The site on this target, an immunity protein 35 domain-containing protein from an Armatimonadota bacterium, poses a problem of mixed chemistry. Aliphatic and aromatic side chains lie among histidines, charged residues and exposed loop backbone, so a binder must cover nonpolar surface while satisfying nearby polar groups. The binder here is a 123-residue nanobody. All structures and effects on binding described below come from computational prediction, not laboratory measurement.

Target sequence: MDETSPAVVGPVFRVTVPVTEKAAYDAVAEYLAHRTQHMELVIHQKPEFGLWIYYYQSAKYLRTHDISWALAGNGPILLDVTTGEAFLTGTAEPPAHYIAAYIRSRASKNGAVLGTDTMLGK

Starting nanobody sequence: QVQLVESGGGLVQAGGSLRLSCAASGSLDNVLMKGWYRQAPGKERELVAAIFIDGSTDYADSVKGRFTISRDNAKNTVYLQMNSLKPEDTAVYYCNFNDLGFSGGLYVVVEYWGKGTPVTVSS

Folding the sequences together gives this model.
């Protein structure tokens, strides 16, 4: 059992910082349009934990409830608003798993280098 | 448990108007679409109108220009304004919320349905 498996793949693209909701949404939508060969998608942008999280599914699946139109492998996209970098998640685990793994990975890298005044450097 | 409760149906003369309401009890995390479906006796259920999370809408051809879907996200409610009603609009109207859930390693639609509200349009 691999407890250190990479949680996310990427970055798969970057949005110019400072990131706006519209610029981020448009970049994600453009990326997904190419990835899905222009399938009609519904995309829901949610802010969580210093990230913008993009859940998505086929509009036709939503309208018809016919699972034959369902998009598979549609783990949410994570966009880090501080860097503008976007990452893919998987579907082997719940979304909270990938989000937490990303945040731990980012903190490990940044914490080792920076040390914050609020925690250690006072 | 989330429950959807429709209201606003009834008997109306052709050319009249009705406004349907549907409110959700409970919390839903990731609703991508809210919609109205209808089923007339002896017919298949059909989509009447949908409103997606981004505010875009979709209508059956038979109701375009006469029906308008709208929502109040703070109240977790969806509405259907039905104008210029015709006898062919007679059906039971069902509201539907489509939540995106994670189940068994998949991101699937979790369907929530109301029990339906009858609409009868007399000539």

Numbering is sequential along each chain and follows no antibody scheme. Each trial makes substitutions in the incumbent, the best nanobody so far, and is compared with it.

Trial 1 combines Asn30Ile in CDR1 with Phe102Tyr, Tyr107Trp and Glu111Ala in CDR3, and the variant is predicted to perform on par with the starting design. Tyr102 adds hydrogen bonds to the target backbone at Thr91 and Glu93. However, Trp107 loses the backbone hydrogen bond to target Gln57, Ala111 nearly leaves target His65, and Ile30 exchanges a hydrogen bond to target His44 for packing. Gains and losses may cancel, and nothing is carried forward.

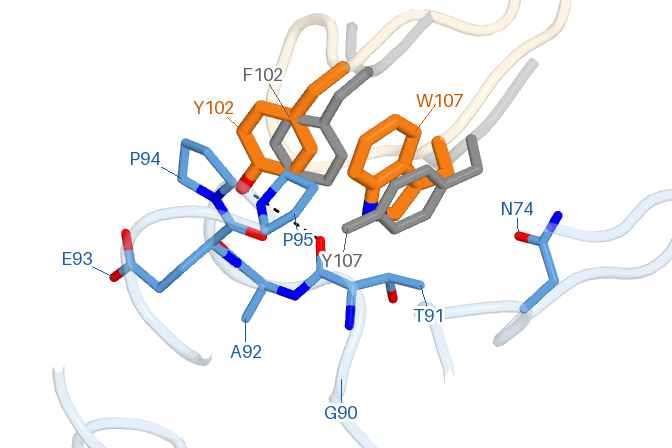
Tyr107Trp and Phe102Tyr near target Asn74 and Gly90 to Pro95, with old side chains gray, new ones orange and target residues blue. The close-ups each come from a single predicted structure, whose polar contacts are dashed; the text goes by what most predictions agree on, which may be fewer bonds.

Trial 2 makes Phe102Tyr alone, which, per the model, probably enhances recognition of the target. The phenylalanine lies against target Thr91, Glu93, Pro94 and Pro95. Tyrosine preserves that packing and adds hydrogen bonds to the backbone of Thr91, Ala92 and Glu93. Its hydroxyl likely satisfies loop peptide groups that a bare ring cannot. The substitution is retained.

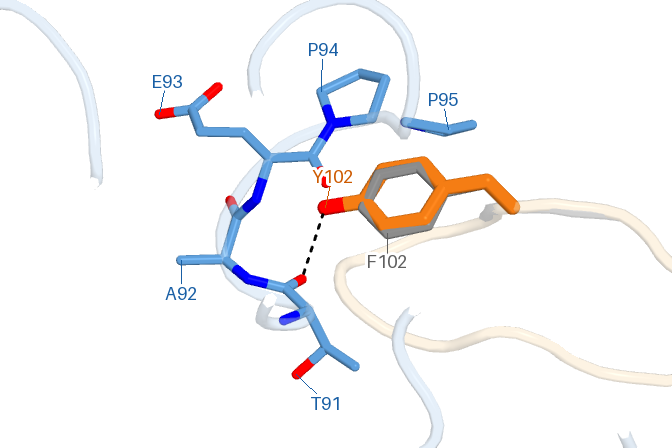
Phe102Tyr beside target residues Thr91 to Pro95.

In trial 3, Ile53Thr in CDR2 appears to boost computed binding. Isoleucine only rests against target His44, whereas threonine also hydrogen-bonds to it, plausibly a better match for a polar ring. The variant becomes the incumbent even though hydrogen bonds from binder Asn30 to His44 and from binder Asp29 to target Lys46 disappear.

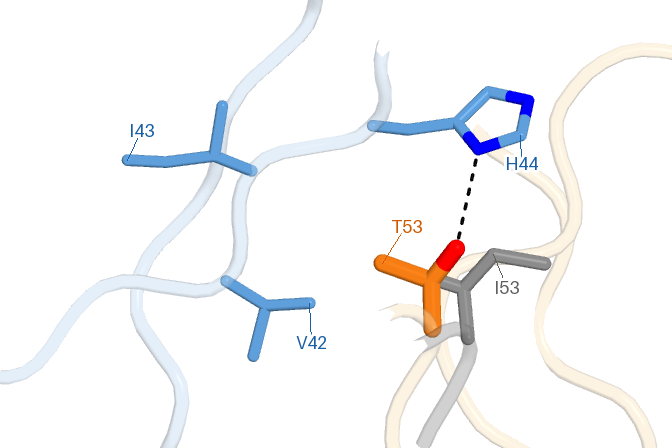
Ile53Thr with target Val42, Ile43 and His44.

With Tyr107Ser in trial 4, the modelled hold on the target loosens sharply. This CDR3 tyrosine spans target Tyr55, Asn74, Gly75, Pro76, Thr91 and Pro95. Serine keeps the backbone hydrogen bond to target Gln57 and bonds to Asn74, but supplies none of the packing. Binder Tyr102 also loses its hydrogen bonds to Thr91 and Ala92, suggesting that the ring at 107 both fills space and supports its neighbor. Tyr107 stays.

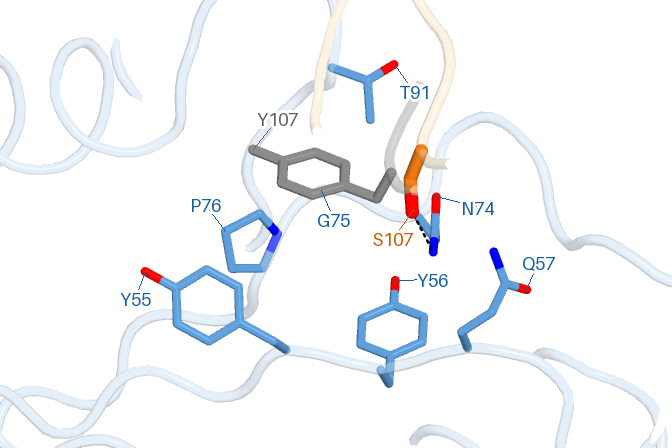
Tyr107Ser among target Tyr55, Gln57, Asn74, Pro76 and Thr91.

The Asn30Ile variant of trial 5 is predicted to perform better than the incumbent. By this stage Asn30 contacts target His44 and Tyr55 without hydrogen-bonding to either. Isoleucine keeps those contacts and reaches target Lys46, although binder Leu100 loses its packing against target Gln57. A nonpolar side chain probably suits a position whose role is now packing, and Ile30 is carried forward.

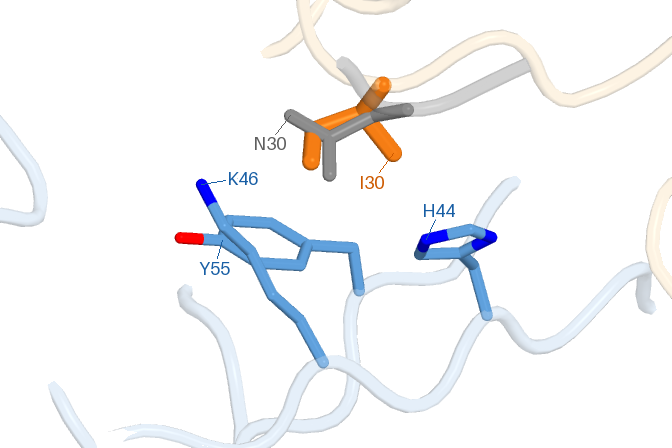
Asn30Ile with target His44, Lys46 and Tyr55.

Per the model, Asp54Asn in trial 6 probably leaves recognition intact. Either side chain at this CDR2 position only grazes target Tyr25, so removing the negative charge seems to matter little at the edge of the interface. The incumbent is unchanged.

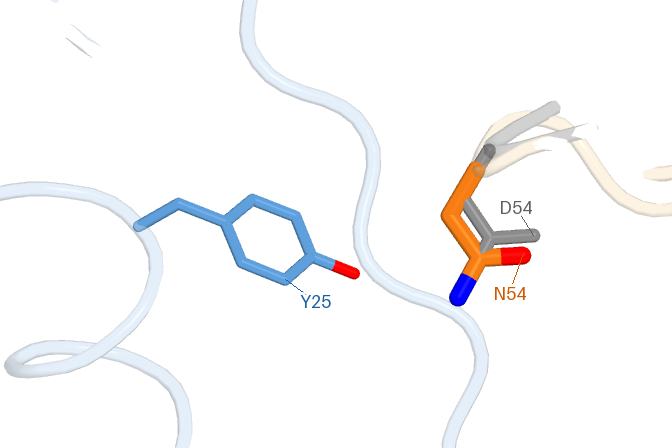
Asp54Asn near target Tyr25.

In trial 7, Val109Asn in CDR3 appears to compromise computed binding severely. Valine sits against target Tyr61 and Leu62 and makes a backbone hydrogen bond to Tyr61, while asparagine retains only the Tyr61 packing. Binder Leu32 also loses contact with target Val42 and His44, and hydrogen bonds around target His65 rearrange. A polar amide is probably a poor cover for this hydrophobic helix surface, and Val109 stays.

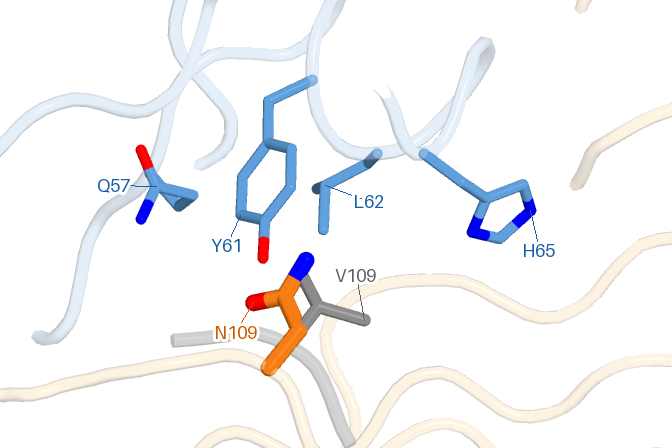
Val109Asn beside target Gln57, Tyr61, Leu62 and His65.

With Asn98Lys in trial 8, the binder's predicted hold loosens greatly. This CDR3 asparagine hydrogen-bonds to target His65 and to the backbone of target Leu62. Lysine merely leans on Leu62, and binder Asn96 loses its own bond to His65, although binder Glu111 gains one. The long, charged side chain likely disrupts a compact polar network, and it is not adopted.

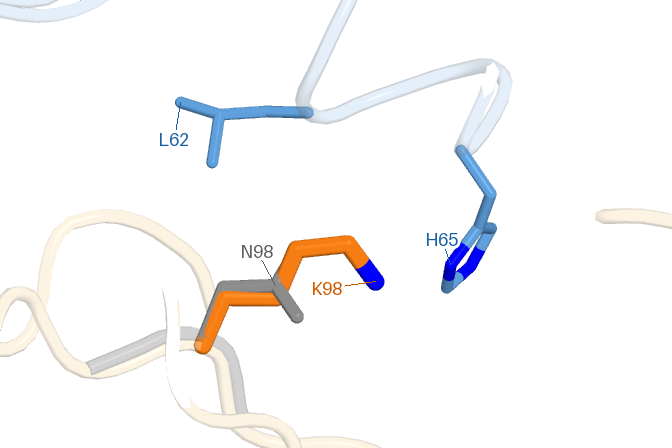
Asn98Lys with target Leu62 and His65.

Trial 9 combines Ile30Thr, Thr53Leu, Val108Arg and Glu111Asp, and the variant is predicted to perform far worse than the incumbent. It cannot be placed reliably on the target, so its contacts are unknown. The substitutions shrink the side chain against target His44, Lys46 and Tyr55, remove the hydroxyl beside His44, add charge near target Tyr61 and shorten the side chain at target His65. None can be blamed individually, and none is kept.

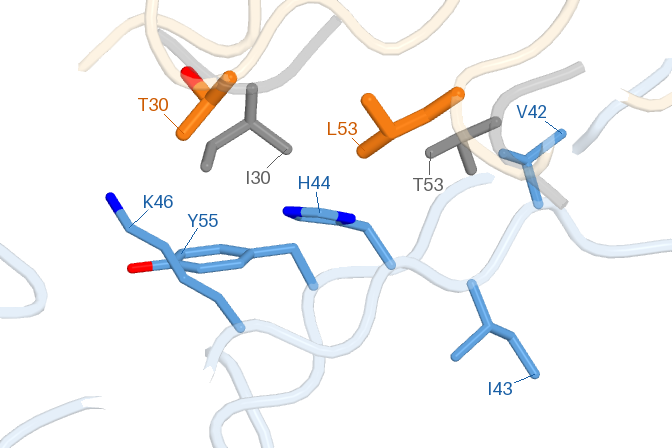
Thr53Leu and Ile30Thr with target Val42, His44, Lys46 and Tyr55.

Trial 10 introduces Asp54Glu, Asn96His, Gly105Ala and Glu111Tyr, which, per the model, probably impair recognition by a wide margin. Their own contacts explain little: Glu54 remains peripheral, His96 and Tyr111 still engage target His65, and Ala105 keeps the backbone hydrogen bond to target Thr91. Elsewhere, binder Asn98 loses its hydrogen bond to His65 while binder Tyr37 gains one. Larger rings may crowd that histidine, but the cause is not isolated. The set is discarded.

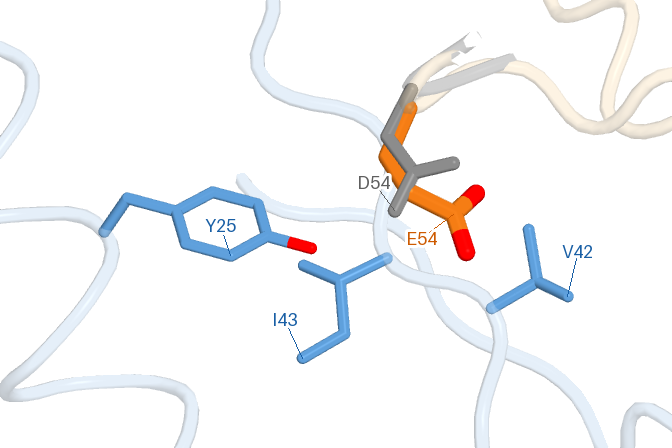
Asp54Glu near target Tyr25, Val42 and Ile43.

In trial 11, Val31Arg, Leu32Gly, Asp58Glu and Val108Thr together appear to compromise computed binding heavily, and no dependable bound structure emerges. In the incumbent, Leu32 covers target Val42, His44 and Leu62, and Asp58 forms a salt bridge with target Arg63, whereas the valines hardly reach the target. Deleting the leucine side chain or lengthening the acid could therefore be costly, though neither is tested alone. The incumbent stands.

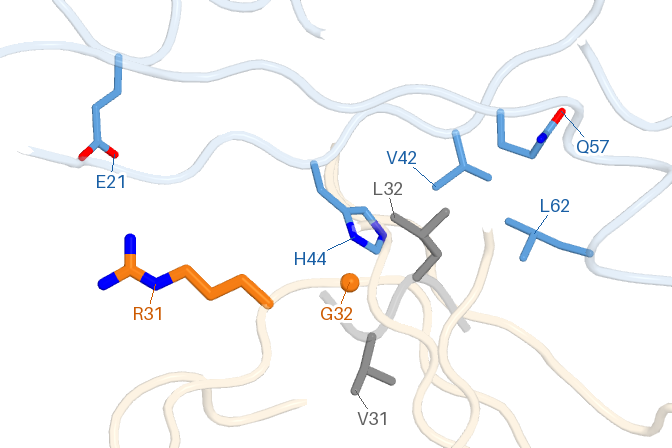
Leu32Gly and Val31Arg with target Glu21, Val42, His44, Gln57 and Leu62.

With Asn98Phe in trial 12, the hold on the target is expected to loosen drastically. The modelled complex is too uncertain to assign contacts, but a phenyl ring cannot reproduce the hydrogen bonds of asparagine to target Leu62 and His65. Together with the lysine result, this suggests that the position needs a small, neutral, polar side chain. Asn98 stays.

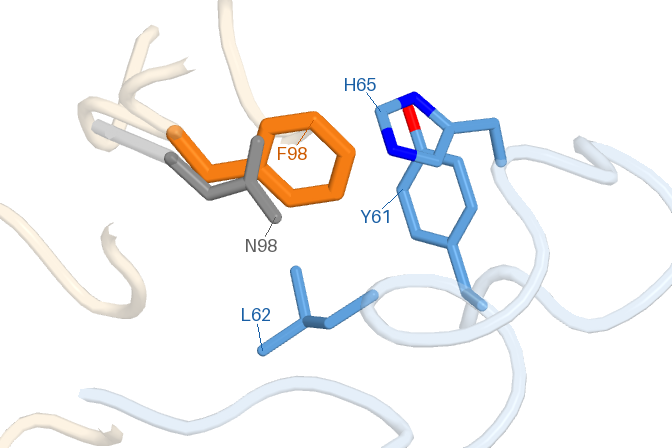
Asn98Phe with target Tyr61, Leu62 and His65.

Trial 13 combines Phe52Tyr, Asp54Asn, Ser103Arg and Glu111Pro, and the variant is predicted to outperform the incumbent. In CDR2, Tyr52 keeps the contact with target Val42 and replaces packing against target Arg63 with a hydrogen bond. Pro111 lies against target His65 as glutamate does, Asn54 remains peripheral, and position 103 has no persistent target contact before or after. Binder Asn98 loses its bond to the target Leu62 backbone but keeps the one to His65. The new hydroxyl is a plausible contributor, although its effect is not isolated. All four substitutions are carried forward.

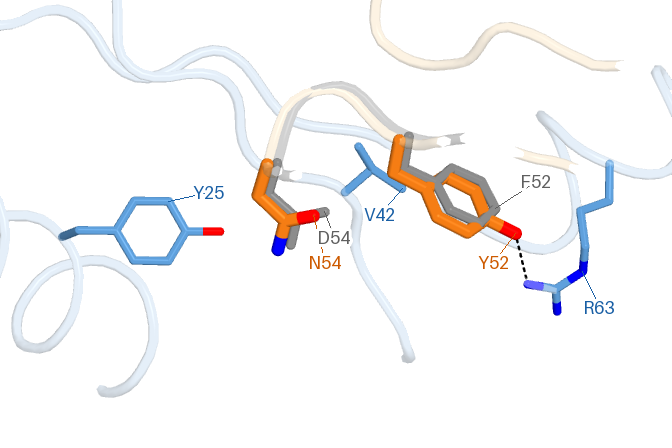
Phe52Tyr and Asp54Asn with target Tyr25, Val42 and Arg63.

Per the model, Val31Leu in trial 14 probably leaves recognition intact. Both side chains at this CDR1 position only brush target His44, and an added contact between binder Tyr107 and target Tyr55 brings no evident benefit. Val31 stays.

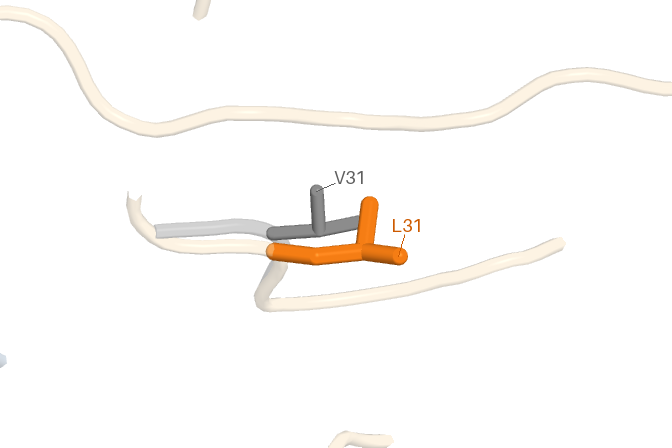
Val31Leu, with no target residue close enough to be drawn.

In trial 15, Asp29Glu in CDR1 appears to be neutral for computed binding. Aspartate forms a salt bridge with target Lys46, whereas the longer glutamate finds no stable partner on the target. The bridge may therefore contribute little, as is common for ion pairs exposed to water. Asp29 stays.

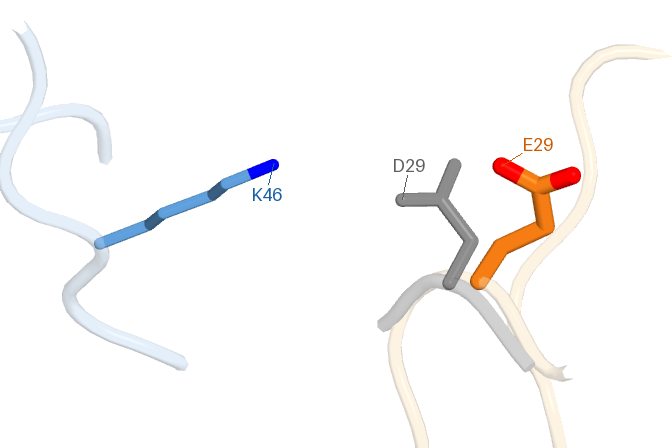
Asp29Glu near target Lys46.

The best design overall is that of trial 13, which is predicted to bind far better than the starting nanobody. It carries Asn30Ile, Phe52Tyr, Ile53Thr, Asp54Asn, Phe102Tyr, Ser103Arg and Glu111Pro.

Final nanobody sequence: QVQLVESGGGLVQAGGSLRLSCAASGSLDIVLMKGWYRQAPGKERELVAAIYTNGSTDYADSVKGRFTISRDNAKNTVYLQMNSLKPEDTAVYYCNFNDLGYRGGLYVVVPYWGKGTPVTVSS

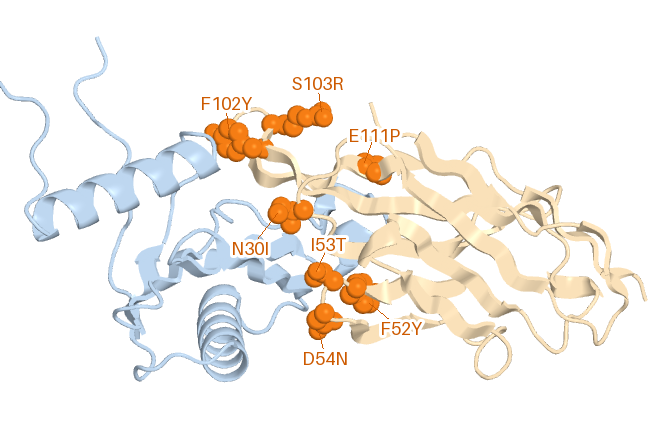
The final complex, with the target pale blue, the binder pale orange and side chains that differ from the start as orange spheres.

The predictions favor a binder that preserves packing and adds hydroxyls where polar target groups are within reach. In CDR3, they favor Tyr102 against the target's Thr91 to Pro95 segment, a large aromatic residue at 107 across target Asn74 to Pro76, and a compact hydrophobic residue such as Val109 against target Tyr61 and Leu62. The small amide of binder Asn98 suits target His65, which binder Pro111 and framework residues Tyr37 and Trp113 also flank. Around target His44, the preferred arrangement is aliphatic side chains at binder positions 30 and 32 with threonine at 53, while target Arg63 is met by binder Asp58 and Tyr52.

Binder positions 29, 31 and 54 tolerate the conservative substitutions tested singly. The predictions disfavor removing the ring at 107, placing a polar amide at 109 and putting a long or bulky residue at 98. Less certainly, because the evidence comes from combined substitutions, they also disfavor stripping the side chain from binder position 32 and crowding target His65 with additional rings.